The binder covers a mostly helical surface of a DUF1476 domain-containing protein, where methionine, leucine, tyrosine and alanine side chains lie among polar and charged ones. Every structure and every effect on binding described here is computed, not measured.

Target sequence: MPMSDTQPAESNEPPLQGSEAFEFQAAAARNRMMALWGAEKMGLTGKTAENYAAAVVRANGEQPSEEDVIRKVLGDLTASNIAVREAEVRTKAAEFLAQAREALKS

Starting binder, an 87-residue minibinder: SSNLSPEEIMERAREILRRIQELERKNGLPQDLTEIIFDLMNEHPERMRQGLIISLLRDAIIDLAAYGDGYDEEIEKLEEELEELQQ

Predicted complex (target, then binder):
Amino acid sequence: MPMSDTQPAESNEPPLQGSEAFEFQAAAARNRMMALWGAEKMGLTGKTAENYAAAVVRANGEQPSEEDVIRKVLGDLTASNIAVREAEVRTKAAEFLAQAREALKS
Amino acid sequence: SSNLSPEEIMERAREILRRIQELERKNGLPQDLTEIIFDLMNEHPERMRQGLIISLLRDAIIDLAAYGDGYDEEIEKLEEELEELQQ
Repeated sequence: MPMSDTQPAESNEPPLQGSEAFEFQAAAARNRMMALWGAEKMGLTGKTAENYAAAVVRANGEQPSEEDVIRKVLGDLTASNIAVREAEVRTKAAEFLAQAREALKS
Repeated sequence: SSNLSPEEIMERAREILRRIQELERKNGLPQDLTEIIFDLMNEHPERMRQGLIISLLRDAIIDLAAYGDGYDEEIEKLEEELEELQQ
């Protein structure tokens, strides 16, 4: 029984729509867009906004869920006294997921 | 009572940040979140950023607790001190 899992040569081809890799990349892009949107509403710019987005999407070996990011961004906006409703954050998450999926198809 | 001025809140927040960063350095932990907090404190032109700073300090303490348990006593002190800033 061969134990070798010879990996195919890496490809620059975009992931197939509907695949596990496609959905993973779409979710990652959605999470980052949500964090950057929250950063903008809080008035963060430049490196500070990028660092905030990195903190929200944390590369701790696991991608945060949509709910994790919704709760984080909603909580930070609320703590910053920015008028926001949970429904608004959820609408943005859905919009960003749709945008991320469309961008991946290109 | 909790009638700290904005300046007193920020001074205490800076001390909390320094103590978290010392623990991060001592234990070889990521400092990206505490760098965000440091940058925000250097840009604090308005009171509403204090809420974000406190929220992010709480996140940094949660991360610190999640990375290990060799500093539980320090974590408890940091949590108590941070909670005092919200009143």

From the binder's second helix, I36 rests on target N51 and Y52, and L40 on target L44 and T48. From its third, R49 hydrogen-bonds to the backbone of target G43, L52 sits against target M42, L44 and D76, S55 hydrogen-bonds to target D76, and D59 forms a salt bridge with target K72. Each round makes one change to the incumbent, the best binder so far.

Round 1 puts I36H in place, and the binder is predicted to fall far behind the incumbent. Isoleucine's packing against target N51 and Y52 gives way to a complex that cannot be placed reliably. A bulkier, polar ring probably fits this spot poorly.

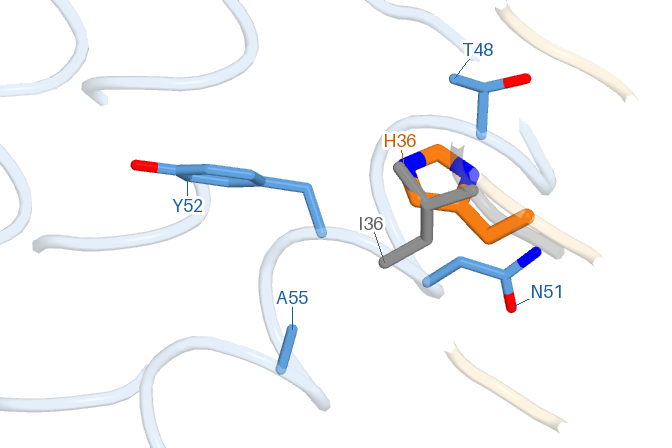
I36H with target T48, N51, Y52 and A55; close-ups show the old side chain gray, the new one orange and target residues blue. Here and below, any dashes link polar atoms that lie close in one sampled model; only those that persist from model to model count as bonds in the text.

In round 2, predicted engagement by the E35D variant is essentially unchanged. Neither acid holds a lasting contact from this second-helix position, which may explain the tie, although the binder shifts and its S55 gains a hydrogen bond to target K72. The incumbent keeps glutamate.

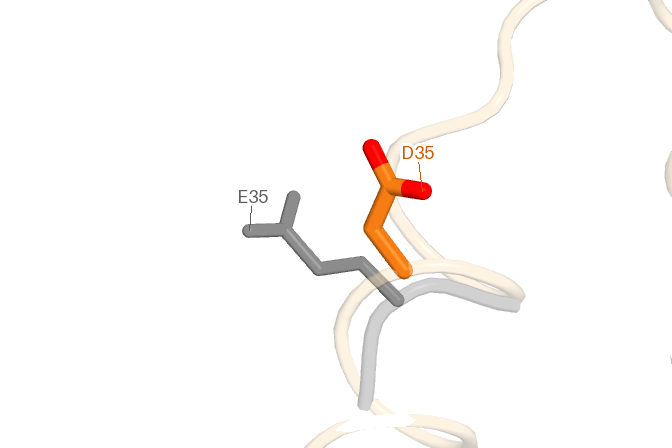
E35D, with the old binder laid onto the new pose and no target residue near enough to draw.

Against the incumbent, L52Q in round 3 loses heavily on predicted binding. Leucine's contacts with target M42, L44 and D76 are replaced by no dependable arrangement, suggesting that an amide is a poor partner for the nonpolar methionine and leucine.

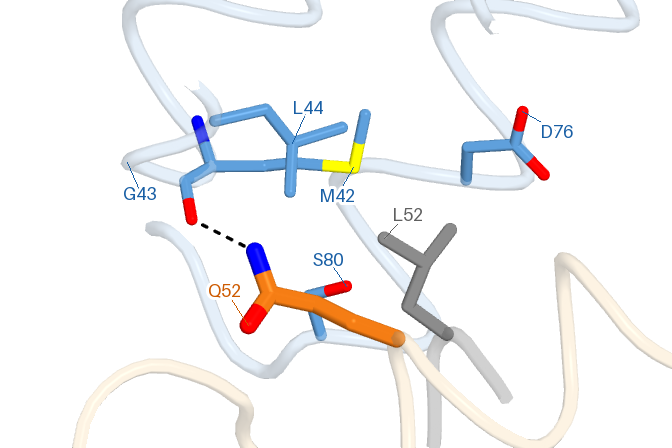
L52Q with target M42, G43, L44, D76 and S80.

Swapping in R49Y in round 4 is expected to make a much stronger binder, and this variant becomes the incumbent. The hydrogen bond moves from the backbone of target G43 to that of M42, and tyrosine also leans on target L44. Pairing a polar tip with an aromatic face plausibly outweighs the contact lost between binder L40 and target T48.

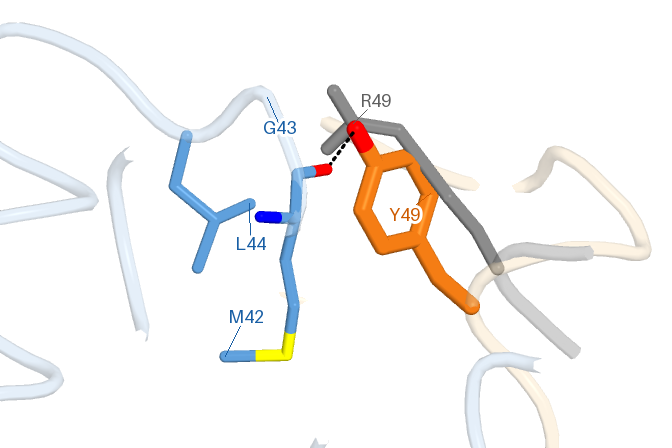
R49Y with target M42, G43 and L44.

With D59I in place in round 5, modelled binding drops far below the incumbent's. Isoleucine cannot reproduce aspartate's salt bridge to target K72, and no trustworthy docking emerges. The charge pair may help fix the third helix in position.

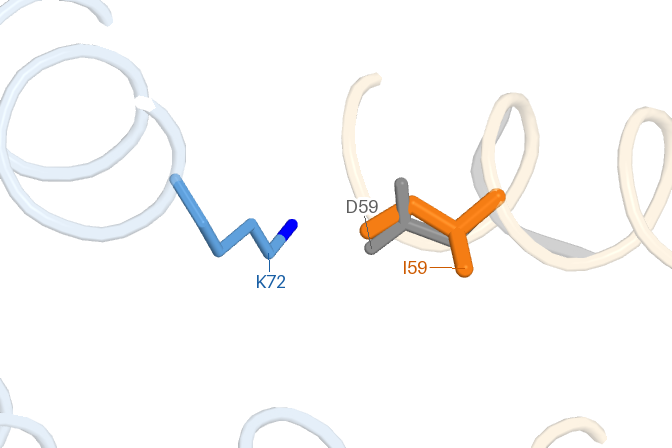
D59I with target K72, the variant laid onto the earlier design's pose.

Predicted engagement intensifies with I36V in round 6, and the change joins R49Y in the incumbent. Isoleucine, by now against target N51 and A55, yields to a valine against target T48, N51 and Y52. The binder shifts, bringing its P30 to target R58 and its D32 to target N51 and A54, while its Y49 leaves target L44 and its S55 loses the bond to target D76. The shorter branched side chain seems to let the second helix seat better.

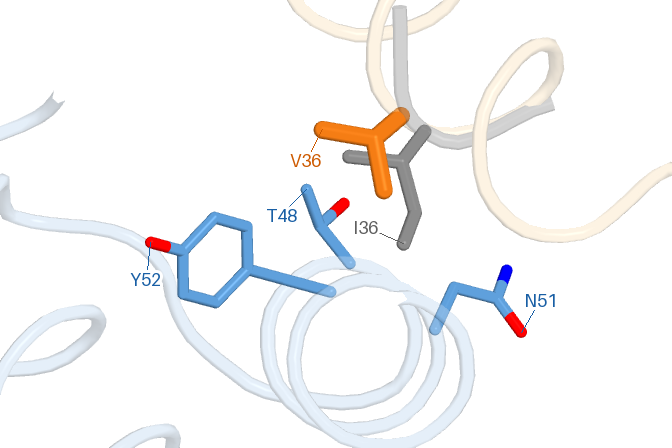
I36V with target T48, N51 and Y52, the old binder laid onto the new pose.

In round 7, D59L likely loses by a wide margin on computed binding. It removes both the salt bridge to target K72 and a like-charge approach to target D76, leaving the binder's placement uncertain. As with isoleucine, the lost attraction apparently matters more than any repulsion relieved.

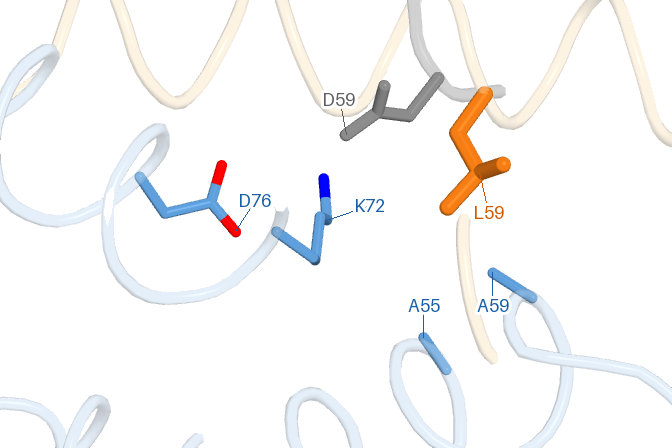
D59L with target A55, A59, K72 and D76.

Introducing V36A in round 8 is predicted to leave a far weaker binder. Alanine keeps target N51 but misses target T48 and Y52, and the packing gained by binder P30 and D32 disappears. A lone methyl group is probably too small to fill the space.

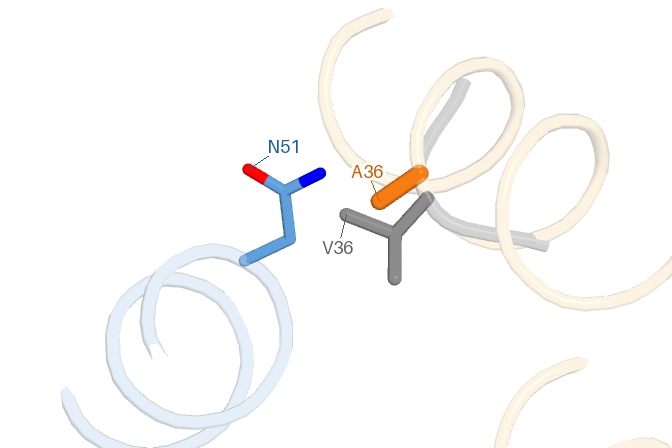
V36A with target N51, the old binder laid onto the new pose.

With S55N in round 9, the binder is expected to underperform the incumbent. Serine only grazes target D76 and A79, whereas asparagine hydrogen-bonds to target D76 and the G75 backbone. Binder P30 and D32 lose packing, however, so the local gain may come at the second helix's expense.

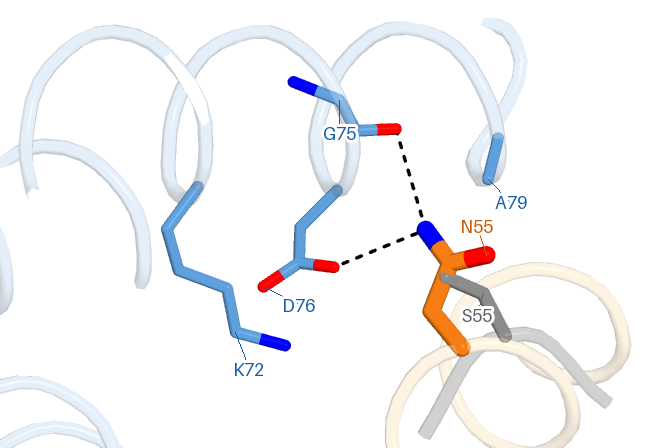
S55N with target K72, G75, D76 and A79.

Computed engagement by the D32L variant wanes sharply in round 10. Aspartate lies against target N51, A54 and A55 and pairs with target R58, while leucine retains only the contact with A54. Binder V36 and D39 also let go of target T48. The charge seems to anchor this end of the second helix.

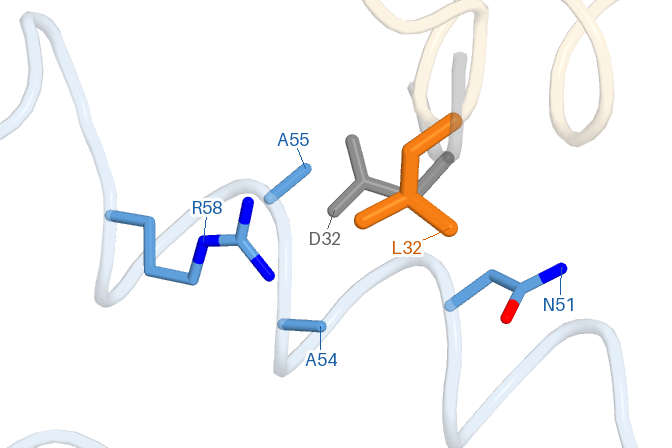
D32L with target N51, A54, A55 and R58.

Against the incumbent, L56N in round 11 loses on predicted binding. This third-helix leucine merely brushes target Y52, K72 and D76, and asparagine hydrogen-bonds to the latter two. Meanwhile binder Y67 loses its hold on target R58 and G61. The new bonds may not repay that loss and the cost of displacing water from charged groups.

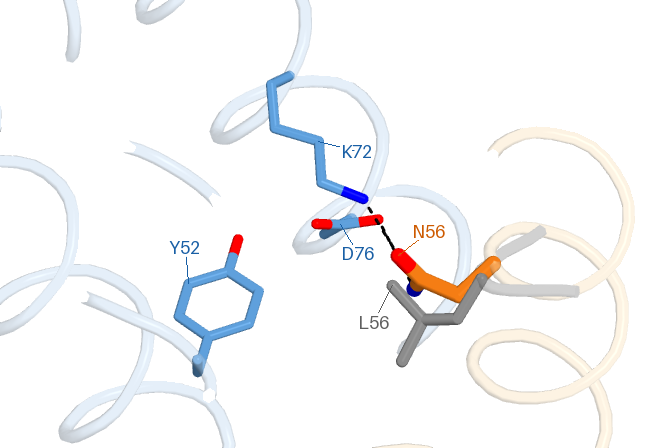
L56N with target Y52, K72 and D76.

Swapping in L33A in round 12 is expected to weaken binding. Leucine rests on target A55 from the second helix, but alanine hardly reaches it, and binder D63 and Y67 lose bonds to target R58. Leucine's bulk probably supports those neighbouring interactions.

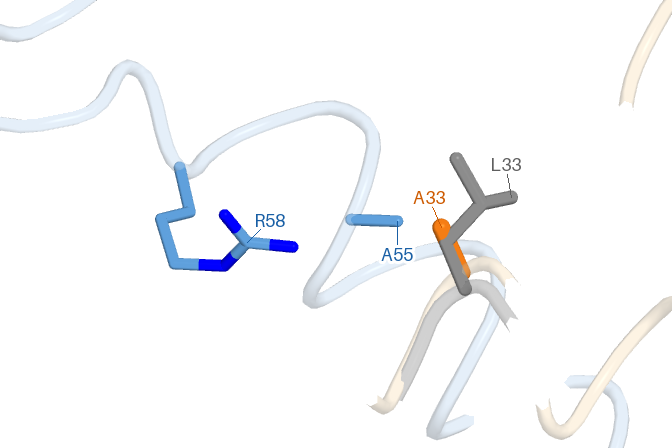
L33A with target A55 and R58.

With L52N in place in round 13, the binder is modelled as far weaker than the incumbent. Asparagine keeps the backbone bond to target A79 and adds a hydrogen bond to target S80, but abandons target M42 and D76. Binder Y49 also loses its bond to target M42. As with glutamine, polarity seems a poor substitute for nonpolar cover.

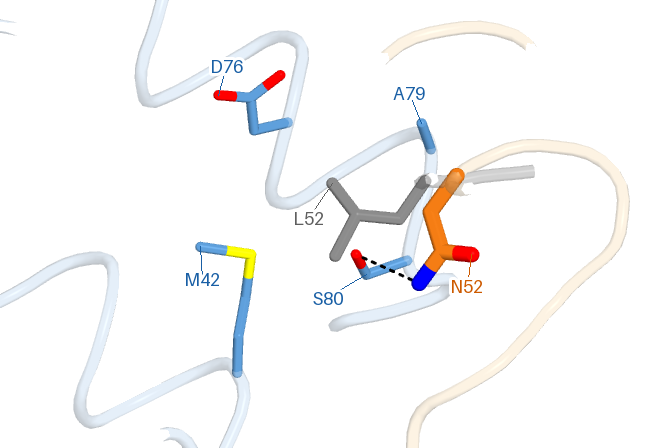
L52N with target M42, D76, A79 and S80.

In round 14, predicted engagement by the L56R variant wanes. Where leucine makes only glancing contact, arginine forms a salt bridge with target D76 but presses against the positive target K72, and binder P30 and D32 lose packing. Here too, a polar group between these charges appears to cost more than it returns.

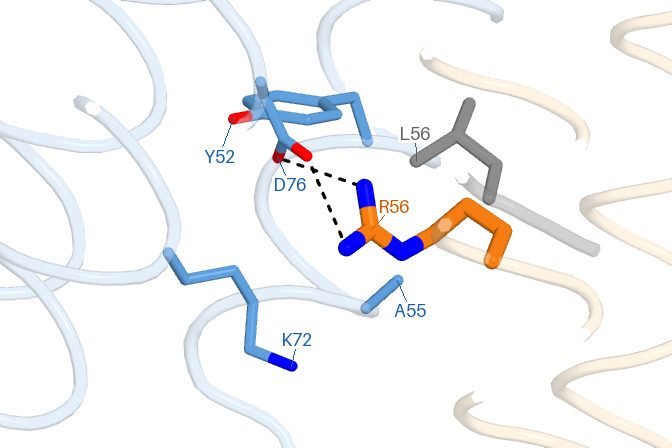
L56R with target Y52, A55, K72 and D76.

L52F, in round 15, likely ties with the incumbent on computed binding. Phenylalanine preserves packing against target M42 and D76 and spreads onto target A79 and S80, while binder Y49 loses its bond to target M42. The site seems to tolerate a larger hydrophobic group, but leucine stays.

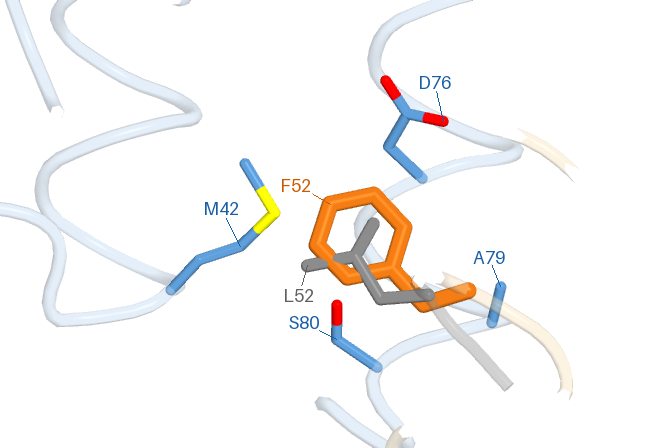
L52F with target M42, D76, A79 and S80.

Introducing L40H in round 16 is predicted to give a weaker binder. Both side chains only skim target L44, so local contacts do not explain the result. Elsewhere, binder Y49 trades its bond to target M42 for contact with target S80.

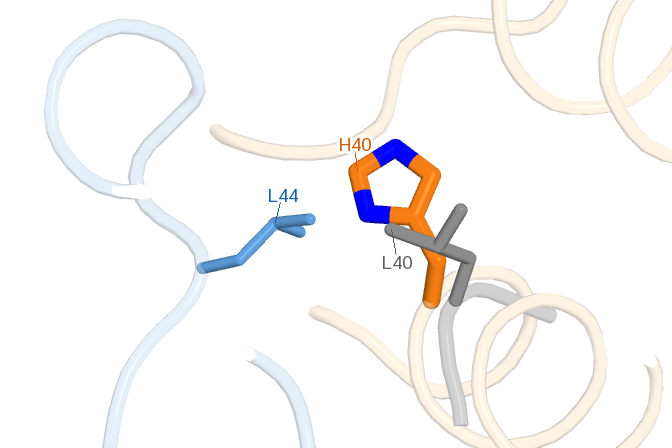
L40H with target L44.

With E35N in round 17, the binder is expected to trail the incumbent badly. Unlike in round 2, glutamate now hydrogen-bonds to target N51. Asparagine makes no lasting contact, and binder P30 and D32 lose packing. Glutamate's reach or charge probably matters in the pose adopted since I36V.

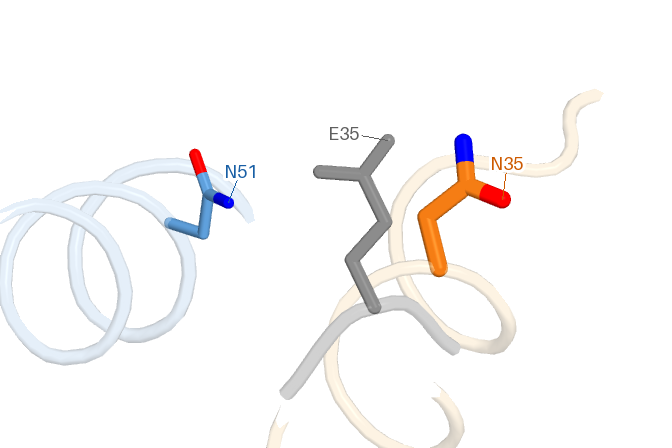
E35N with target N51.

The best design overall carries R49Y and I36V, has a confidently modelled interface, and is predicted to bind far better than the start.

Final sequence: SSNLSPEEIMERAREILRRIQELERKNGLPQDLTEVIFDLMNEHPERMYQGLIISLLRDAIIDLAAYGDGYDEEIEKLEEELEELQQ

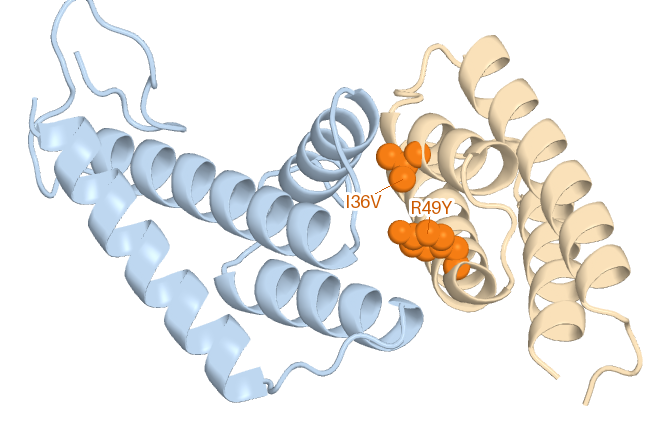
The final complex, with the target pale blue, the binder pale orange and the changed side chains, V36 and Y49, as orange spheres.

On the binder's second helix, the predictions favor a compact, branched hydrophobic residue at 36, against target T48, N51 and Y52. Valine does better than isoleucine, while alanine and histidine fare very poorly. Around it they favor aspartate at 32 for target R58, leucine at 33 over target A55 and, in the final pose, glutamate at 35 for target N51.

On the third helix, they favor tyrosine at 49 by the backbone of target M42, leucine or phenylalanine at 52 to cover that methionine, and aspartate at 59 for target K72. Binder D63 and Y67 also engage target R58, though neither is tested directly.

The predictions argue against hydrophobic replacements for the acids at binder positions 32 and 59, and against polar replacements for its leucines at 40, 52 and 56. They also disfavor adding polar contacts to target D76 through changes at binder 55 or 56, where each local gain comes with losses elsewhere in the interface.